The target is a bacterial DUF4258 domain-containing protein.

Target sequence: MKAPKLGRQELLNRVSLALTTGEYRILPHARQRCSERDVSLPDIEVVLEQGHHVPRRDRYDERLFNWSYCFEGQSVDGMPLRVIVAFEGWMLVVTVVRLGGGLEG

Starting antibody Fv, with each chain numbered sequentially: VH: QVHLVQSGAEVKKPGASVKVSCKASGYISTDYIIHWVRQAPGQRLEWMGWINNGYEVIRYSQKFQDRVTITRDTSASTAYMELSSLRSEDTAVYYCALMMATNGIPGMHIWGQGTMVTVSS VL: DIVMTQSPDSLAVSLGERATINCKSSQNLQLSDKGDNPLAWYQQKPGQPPKLLFYWATTRASGVPDRFSGSGSGTDFTLTISSLQAEDVAVYYCHQFYQLPFTFGGGTKVEIK

Modelled complex:
Amino acid sequence: MKAPKLGRQELLNRVSLALTTGEYRILPHARQRCSERDVSLPDIEVVLEQGHHVPRRDRYDERLFNWSYCFEGQSVDGMPLRVIVAFEGWMLVVTVVRLGGGLEG
Amino acid sequence: QVHLVQSGAEVKKPGASVKVSCKASGYISTDYIIHWVRQAPGQRLEWMGWINNGYEVIRYSQKFQDRVTITRDTSASTAYMELSSLRSEDTAVYYCALMMATNGIPGMHIWGQGTMVTVSS
Amino acid sequence: DIVMTQSPDSLAVSLGERATINCKSSQNLQLSDKGDNPLAWYQQKPGQPPKLLFYWATTRASGVPDRFSGSGSGTDFTLTISSLQAEDVAVYYCHQFYQLPFTFGGGTKVEIK
């Protein structure tokens, strides 16, 4: 049975709580993507704190057996980023995408 | 079981610095956060900051931000809290406390024994 | 900063009787309509570090006796000891993990009457 999808307000509260308490991890794939694209941990944090939820890009992740949630915003230096998160106790940063050439709308 | 063992009591003069260590020992199977909390005699507990065990993120209480430095040594499983420009009102027991990554539990369930720091002229 | 206010400051209770400790926050701590409240209770005996009793306001930590219960939500929280035992003499603190800086209540000293 698939885990239920978080409602918007609960999602925002869980993300905010994870950043406040430090209960999050950057998964190996996301860390590799950050290295490849010069994305720092503060860049991820600012997108999650100040960006916006993109519900149309939320999807069930079969590897995690749970929903992943898409956030978009700008890095500290204004680089447009997409940050994908999920929850397994702590918040997981699943992947990061640098939005080059144009933002998806 | 994880245990936190702190460095011994210290007596300091005003204007000095103190660095308290907190060594985690025992079985640790997951990520954890080390919090630093102090308690002046007869006063409430006061949160100072936390460090993620991955040493990726540190957060400070704004009250202490200009004077406190939290660090860690991964090879020794030890966290440190250094408080500079000490004043008499910094006289307190300083605790480290551990929060484990177990289903998002917001609570400090393992505490060190405390380190008494006395600041007197 | 969120101010955590406990009452009473001290409480004398006969052995086997009920002890009730209140904690009030200056802000609503409830995260969702599911009632998640990032509030913890700690017990501190003389000369010892604090010990976690409850988290999420109502969830008992491992090894905490059944006579302890945590209740409340939003701004009003209660720790109850249904039948006070000698070993329950301590100071009790509430603590919020809702926003930085994390803050503690002023404590409630529980004594035997």
């Amino acid at each position: 049975m698939k885990a239920p999808k978080l409602g918007r307000q609960e999602l925002l509260n869980r993300v905010s709580l994870a950043l406040t308490t430090g209960e999050y991890r950057i998964l190996p794939h996301a860390r590799q993507r950050c290295s490849e694209r010069d994305v720092s941990l503060p860049d991820i944090e600012v997108v999650l704190e100040q960006g916006h939820h993109v519900p149309r890009r939320d999807r069930y992740d079969e590897r995690l057996f749970n929903w992943s949630y898409c956030f978009e915003g700008q890095s500290v230096d204004g680089m447009p980023l997409r940050v994908i998160v999920a929850f397994e106790g702590w918040m997981l940063v699943v992947t990061v995408v640098r939005l080059g050439g144009g933002l998806e709308g | 079981q994880v245990h936190l063992v702190q460095s011994g009591a210290e007596v300091k003069k005003p204007g000095a610095s103190v660095k308290v260590s907190c060594k985690a020992s025992g079985y640790i199977s997951t990520d954890y956060i080390i919090h630093w909390v102090r308690q002046a005699p007869g006063q409430r507990l006061e949160w100072m900051g936390w460090i993620n065990n991955g040493y990726e993120v540190i957060r400070y209480s704004q009250k202490f931000q200009d004077r406190v430095t939290i660090t860690r040594d991964t090879s020794a499983s030890t966290a440190y809290m250094e408080l500079s420009s000490l004043r008499s009102e910094d006289t307190a027991v300083y605790y480290c406390a551990l929060m484990m990554a177990t289903n998002g539990i917001p609570g400090m369930h393992i505490w060190g024994q405390g380190t008494m720091v006395t600041v007197s002229s | 900063d969120i101010v955590m206010t406990q009452s009473p400051d001290s409480l004398a209770v006969s052995l086997g009787e009920r002890a009730t400790i209140n904690c009030k926050s200056s802000q609503n701590l409830q995260l969702s309509d599911k009632g998640d409240n990032p509030l913890a209770w700690y017990q501190q005996k003389p000369g010892q570090p604090p010990k976690l009793l409850f988290y999420w306001a109502t969830t008992r930590a491992s090894g905490v006796p059944d006579r302890f219960s945590g209740s409340g939500s939003g701004t009003d929280f209660t720790l109850t000891i249904s039948s006070l035992q000698a070993e329950d003499v301590a100071v009790y603190y509430c603590h919020q993990f809702y926003q930085l800086p994390f803050t503690f209540g002023g404590g409630t000293k529980v004594e035997i009457k």

Every structure and effect on binding here is a computational prediction, not a measurement.

## Trial 1: L:K34→F + L:L100→F

Binder residues carry H: for the heavy chain or L: for the light chain, while target residues have no prefix. L:K34, in CDR-L1, has no stable contact, and L:L100, in CDR-L3, rests against T20. With both changed to phenylalanine, predicted binding is much lower.

No reliable pose emerges. An aromatic ring may be too bulky beside T20, though either mutation could be responsible. The starting antibody remains the working design.

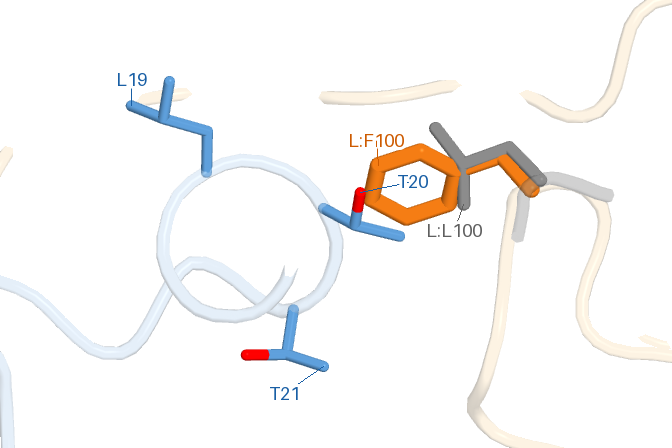
L:L100→F overlaid on the earlier pose near L19, T20 and T21, with the old side chain gray, the new one orange and target residues blue. Dashes in these pictures mark polar contacts in a single prediction; some don't hold up in repeat predictions, and the text doesn't count them.

## Trial 2: H:I33→S + L:K34→L

H:I33, in CDR-H1, sits against G22 and W90, while L:K34 has no regular partner. Swapped into the working design, this pair severely impairs predicted binding and is dropped.

The complex is too uncertain to read. Small, polar serine plausibly gives up useful hydrophobic contact with W90, but its effect cannot be separated from the leucine's.

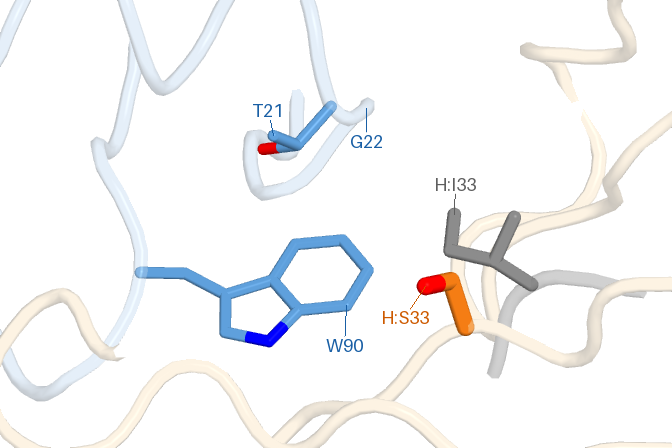
H:I33→S with T21, G22 and W90.

## Trial 3: H:R59→Y + H:M100→I

H:R59, in CDR-H2, forms a salt bridge with E45, and H:M100, in CDR-H3, grazes W90. These mutations leave predicted binding about as it is, and neither is kept.

The antibody adopts a different pose, with the tyrosine brushing E49 and the isoleucine brushing T21. That shift makes it hard to judge what the lost salt bridge is worth.

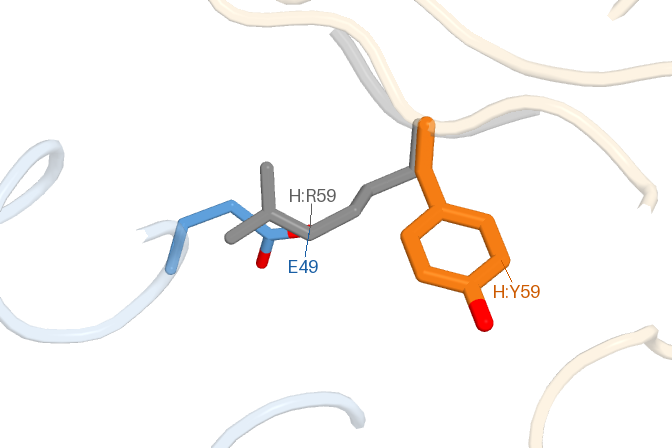
H:R59→Y near E49, with the old binder overlaid on the new pose.

## Trial 4: H:R59→F + L:L31→Y

H:R59 pairs with E45. L:L31, in CDR-L1, lies against N13 and hydrogen-bonds to it through its backbone. In the prediction, these replacements appear to compromise binding, so the working design stands.

There is no dependable pose to inspect. Phenylalanine cannot form the salt bridge, and tyrosine might crowd the helix carrying N13.

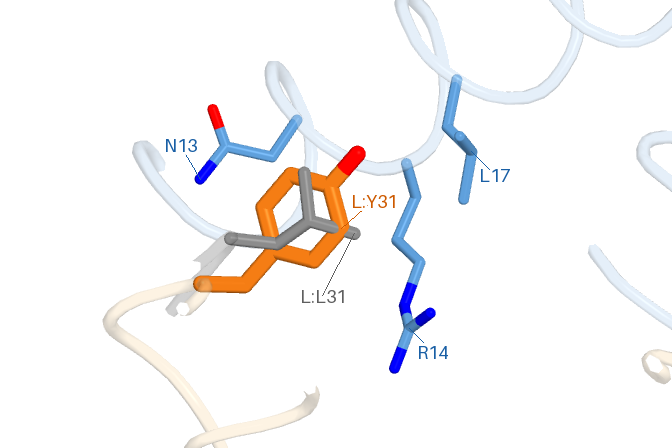
L:L31→Y overlaid on the earlier pose near N13, R14 and L17.

## Trial 5: H:T102→V + H:G104→L

Both positions lie in CDR-H3, where H:T102 skims W90 and H:G104 lightly touches E23, G89 and W90. The variant is a comparable predicted binder to the working design and is not adopted.

The valine holds no lasting contact, while the leucine settles against E23. A nonpolar side chain next to a charged glutamate may simply add little.

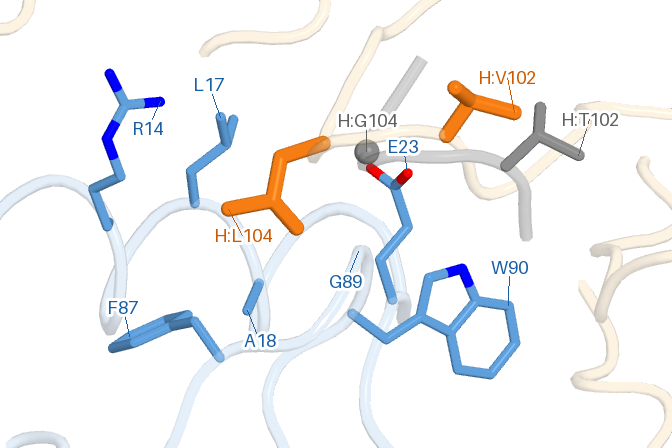
H:T102→V and H:G104→L with nearby target residues, including E23, G89 and W90.

## Trial 6: H:D31→N + L:Y98→F

H:D31, in CDR-H1, touches R25 and W90 and forms a salt bridge with R25. L:Y98, in CDR-L3, just reaches T20. Given these mutations, the antibody is expected to bind worse, and both are set aside.

The pose becomes uncertain. Asparagine keeps aspartate's shape without its charge, so losing the salt bridge is a reasonable suspect, although the missing tyrosine hydroxyl could also matter.

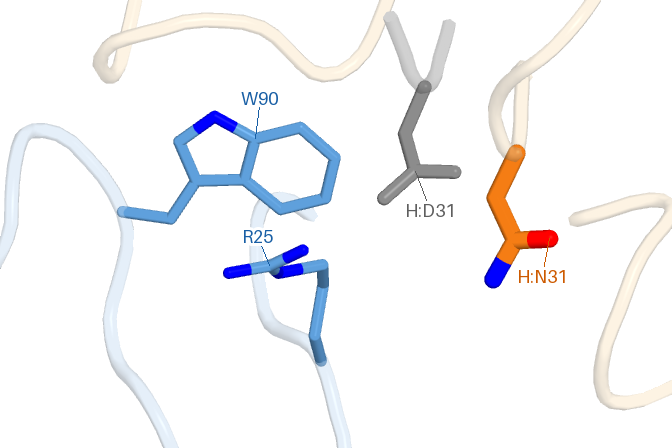
H:D31→N with R25 and W90.

## Trial 7: H:D31→T + H:I33→A + L:F97→Y

H:D31 engages R25 and W90, H:I33 covers G22 and W90, and L:F97, in CDR-L3, brushes L17 and T21. For this trio, computed binding is far lower, and none is retained.

No trustworthy pose is found. Removing the charge at H:31 and shrinking H:33 echoes earlier setbacks, which suggests that both features matter without isolating either.

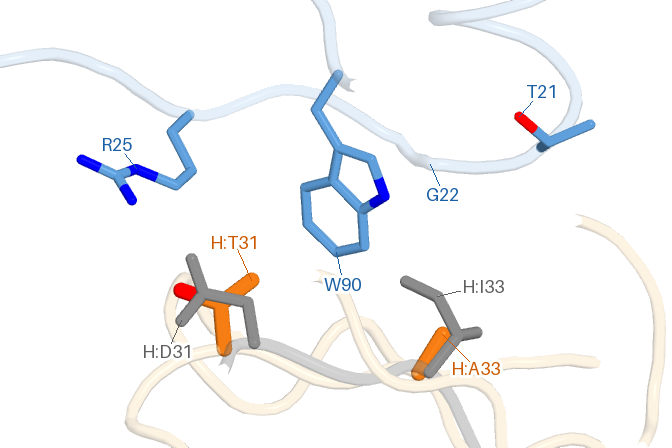
H:D31→T and H:I33→A overlaid on the earlier pose near T21, G22, R25 and W90.

## Trial 8: H:Y32→K + L:L100→M

H:Y32, in CDR-H1, makes glancing contact with W90, and L:L100 leans on T20. Introducing lysine and methionine sharply reduces predicted binding, so the starting antibody stays.

With no convincing pose, the cause is open. Flexible methionine may fit T20 less well than leucine, or the tyrosine may be needed to support its loop.

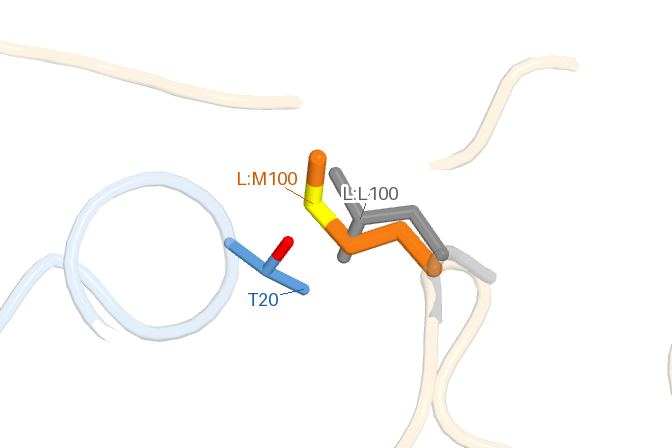
L:L100→M overlaid on the earlier pose beside T20.

## Trial 9: H:V57→I + H:M100→Q

H:V57, in CDR-H2, contacts L41, and H:M100 sits at the edge of W90. Together, the mutations strengthen predicted binding, and this variant becomes the working design.

The isoleucine keeps L41 and also reaches Y24. The glutamine still only grazes W90, and H:D31 loses its contact with that residue. Isoleucine's extra carbon filling a hydrophobic patch is the likeliest explanation, though it is not tested alone.

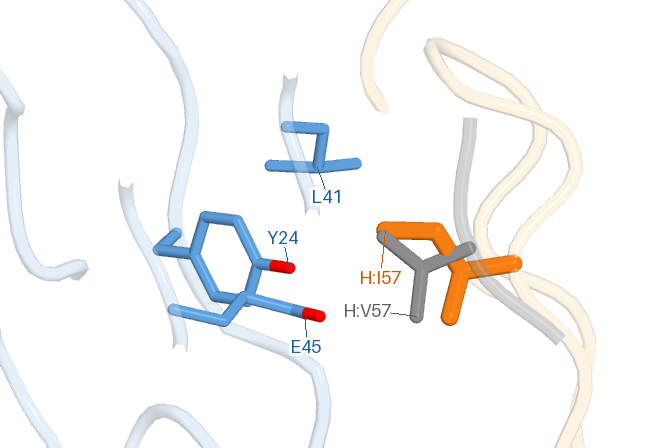
H:V57→I with Y24, L41 and E45.

## Trial 10: H:I33→V + H:A101→L

In the new working design, H:I33 touches G22, E23 and W90, while H:A101, in CDR-H3, rests on W90. This pair appears to weaken binding in the model and is discarded.

The leucine meets E23 and W90 and makes a backbone hydrogen bond to W90, but the valine only skims T21 and G22. Perhaps the bulkier CDR-H3 holds CDR-H1 away from the target.

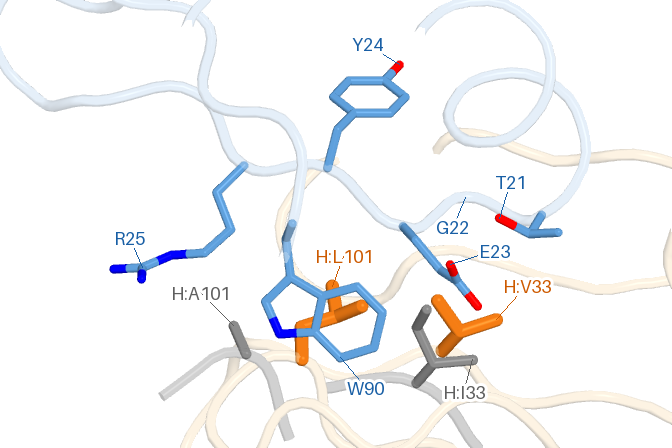
H:I33→V and H:A101→L with target residues T21 to R25 and W90.

## Trial 11: H:I33→V + H:M99→F

H:I33 again starts against G22, E23 and W90, and H:M99, in CDR-H3, lies against E23. The variant is a stronger predicted binder than the working design and replaces it.

This time the valine sits properly on G22 and W90, and the phenylalanine meets T21. H:D31 and H:N52 gain contact with W90, and H:A101 forms a backbone hydrogen bond to E23. In exchange, H:D31 packs less against R25, and H:Y55 leaves I26 and L41.

Since valine appears in both this trial and the previous one, the difference points to its partner: phenylalanine at H:99 seems to suit this surface better than leucine at H:101.

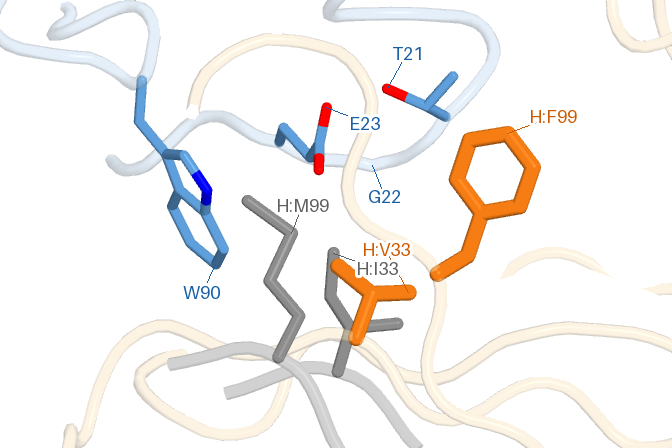
H:I33→V and H:M99→F with T21, G22, E23 and W90.

## Trial 12: H:G104→L + L:D33→G

Neither H:G104 nor L:D33, in CDR-L1, now holds a consistent target contact. With these mutations, the antibody is predicted to bind better, and both carry forward.

The leucine finds no stable partner and the glycine merely brushes Q9, so contacts do not explain the gain. Glycine might free the loop to bend, or help by removing a negative charge in the loop facing E10.

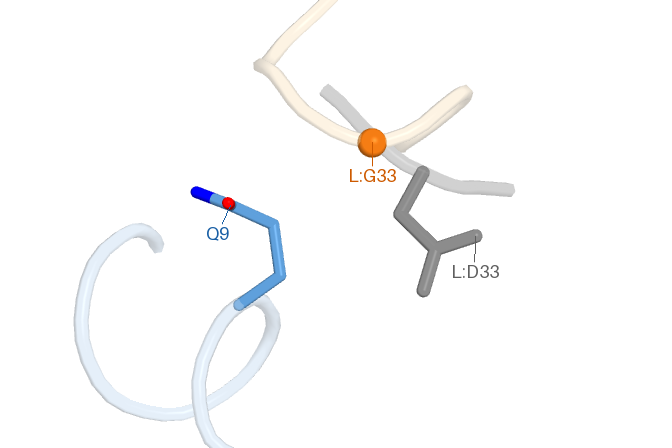
L:D33→G beside Q9.

## Trial 13: H:E56→G + L:L100→T

H:E56, in CDR-H2, makes no sustained contact, while L:L100 still rests on T20. For this pair, predicted binding is much lower, and the working design is unchanged.

The glycine stays out of contact, and the shorter threonine hardly reaches T20. H:F99 picks up E23, but H:A101 and H:T102 lose their backbone hydrogen bonds to it. Phenylalanine, methionine and threonine at L:100 have all accompanied large losses, suggesting that leucine's shape matters, although each came with another mutation.

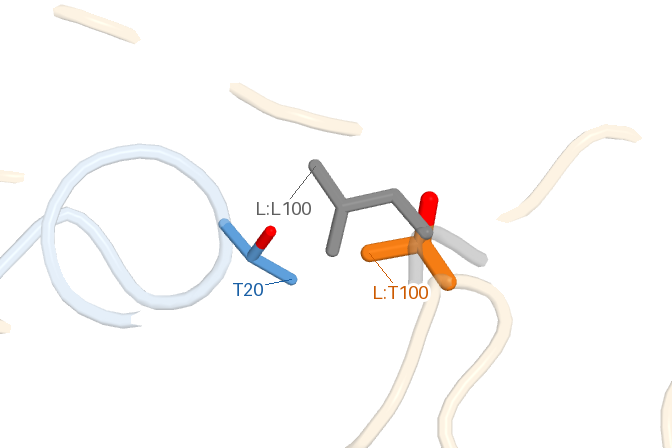
L:L100→T beside T20.

## Trial 14: H:G54→D + L:K34→L + L:D36→K

H:G54, in CDR-H2, has no steady partner, and neither do L:K34 and L:D36, in CDR-L1. The latter's original salt bridge with R14 is already gone. Added to the working design, the three mutations boost predicted binding and are all kept.

The aspartate lies against R25 and forms a salt bridge with R31. The leucine settles on E10 and N13, and L:G33 gains a backbone hydrogen bond to N13. The new lysine has no lasting contact.

Charge pairing and a closer fit along the helix could both contribute. L:K34→L also featured in trial 2, so that loss may reflect the serine or the earlier loop sequence.

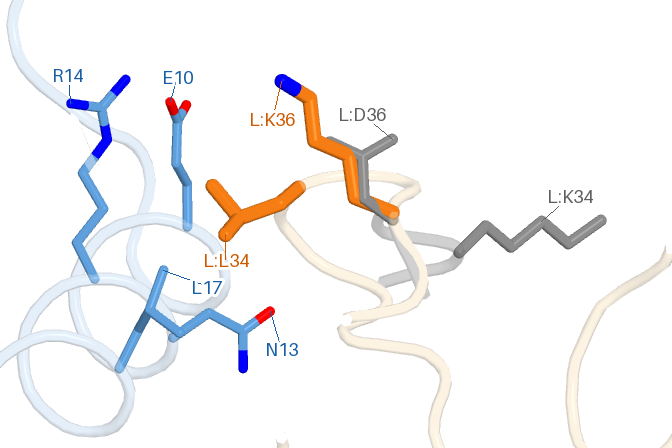
L:K34→L and L:D36→K near E10, N13, R14 and L17, with the old binder overlaid on the new pose.

## Trial 15: L:G33→V + L:F97→N

L:G33 hydrogen-bonds to N13 through its backbone, and L:F97 lightly touches L17 and T20. These changes greatly weaken predicted binding and are rejected.

The valine contacts L12 instead, and the asparagine only brushes T20. H:L104 gains L17, but L:L31 and L:S32 lose their hold on N13, and L:L100 loses its packing on T20. Branched valine may distort CDR-L1, while removing the aromatic ring may unsettle CDR-L3.

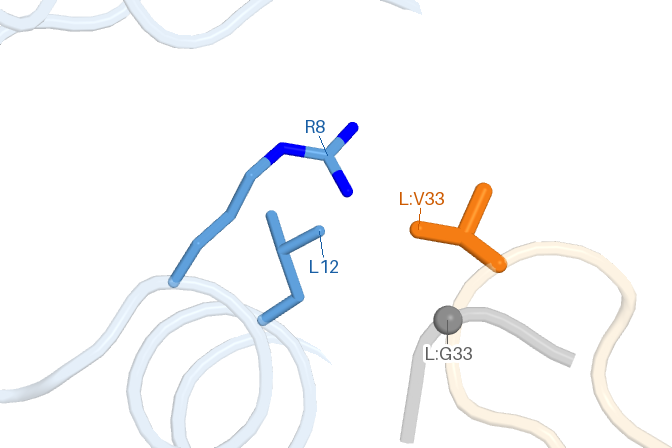
L:G33→V near R8 and L12, with the old binder overlaid on the new pose.

## Trial 16: H:A101→F + L:G33→E

H:A101 and L:G33 make backbone hydrogen bonds to E23 and N13, respectively. The modelled pair appears to compromise binding, so neither goes forward.

The phenylalanine keeps the E23 bond and adds contact with T21. The glutamate meets Q9 but lacks the N13 bond, and L:L34 slips off N13 too. As with aspartate and valine, a side chain at L:33 may hinder the loop's fit, though bulk at H:101 is also suspect.

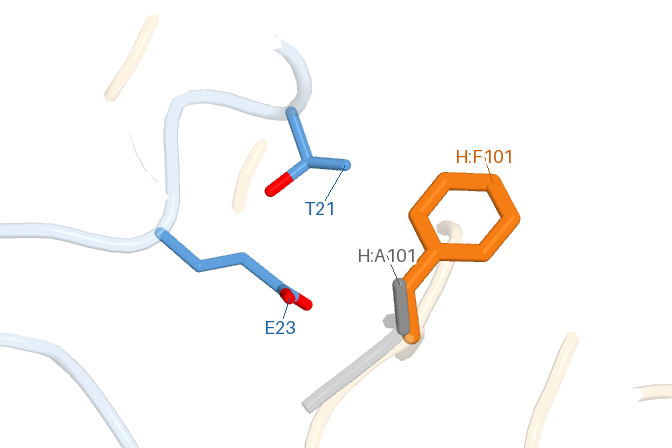
H:A101→F with T21 and E23.

## Trial 17: H:Y55→R + L:S32→Y

H:Y55, in CDR-H2, now lies against I26 and R31, and L:S32, in CDR-L1, makes a backbone hydrogen bond to N13. The variant is a comparable predicted binder, and the working design stays.

The arginine finds no stable partner, the tyrosine grazes Q9 and N13, and H:W50 gains packing on T20. The contacts do not clearly explain why these losses cost so little.

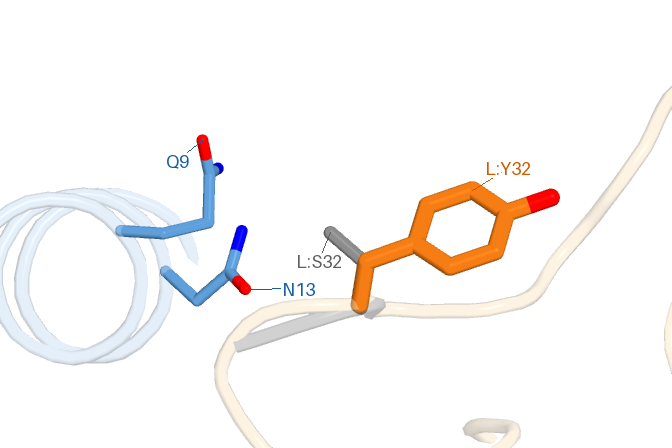
L:S32→Y with Q9 and N13.

## What the predictions favor

The best design comes from trial 14, with a confidently modelled interface and far better predicted binding than the start. It carries H:I33→V + H:G54→D + H:V57→I + H:M99→F + H:M100→Q + H:G104→L + L:D33→G + L:K34→L + L:D36→K.

Final sequence: VH: QVHLVQSGAEVKKPGASVKVSCKASGYISTDYVIHWVRQAPGQRLEWMGWINNDYEIIRYSQKFQDRVTITRDTSASTAYMELSSLRSEDTAVYYCALFQATNLIPGMHIWGQGTMVTVSS VL: DIVMTQSPDSLAVSLGERATINCKSSQNLQLSGLGKNPLAWYQQKPGQPPKLLFYWATTRASGVPDRFSGSGSGTDFTLTISSLQAEDVAVYYCHQFYQLPFTFGGGTKVEIK

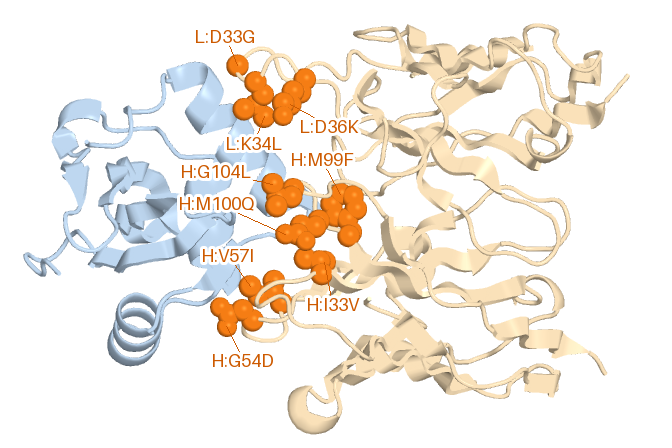
The final complex, with the target pale blue, the binder pale orange and side chains that differ from the start as orange spheres.

At the center, the predictions favor close-fitting hydrophobic side chains over T20 to Y24 and W90. H:V33 covers G22 and W90, H:W50 and H:F99 meet T21, L:L100 and L:F102 meet T20, and H:I57 spans Y24 and L41. Hydrogen bonds complete the fit, from H:W50 and H:N52 to the target's backbone and from H:A101 and H:T102 to E23.

Around this center, they favor complementary charges: H:D31 for R25, H:D54 for R31 and, less certainly, H:R59 for E45. Along the helix carrying N13, they favor a flexible glycine at L:33, with leucines at L:31 and L:34 and L:W56 against L17.

Because mutations always come in groups, the warnings are inferences. The predictions argue against replacing L:L100 or L:F97, neutralizing H:D31, shrinking H:33 below valine, enlarging H:A101 or adding a side chain at L:33.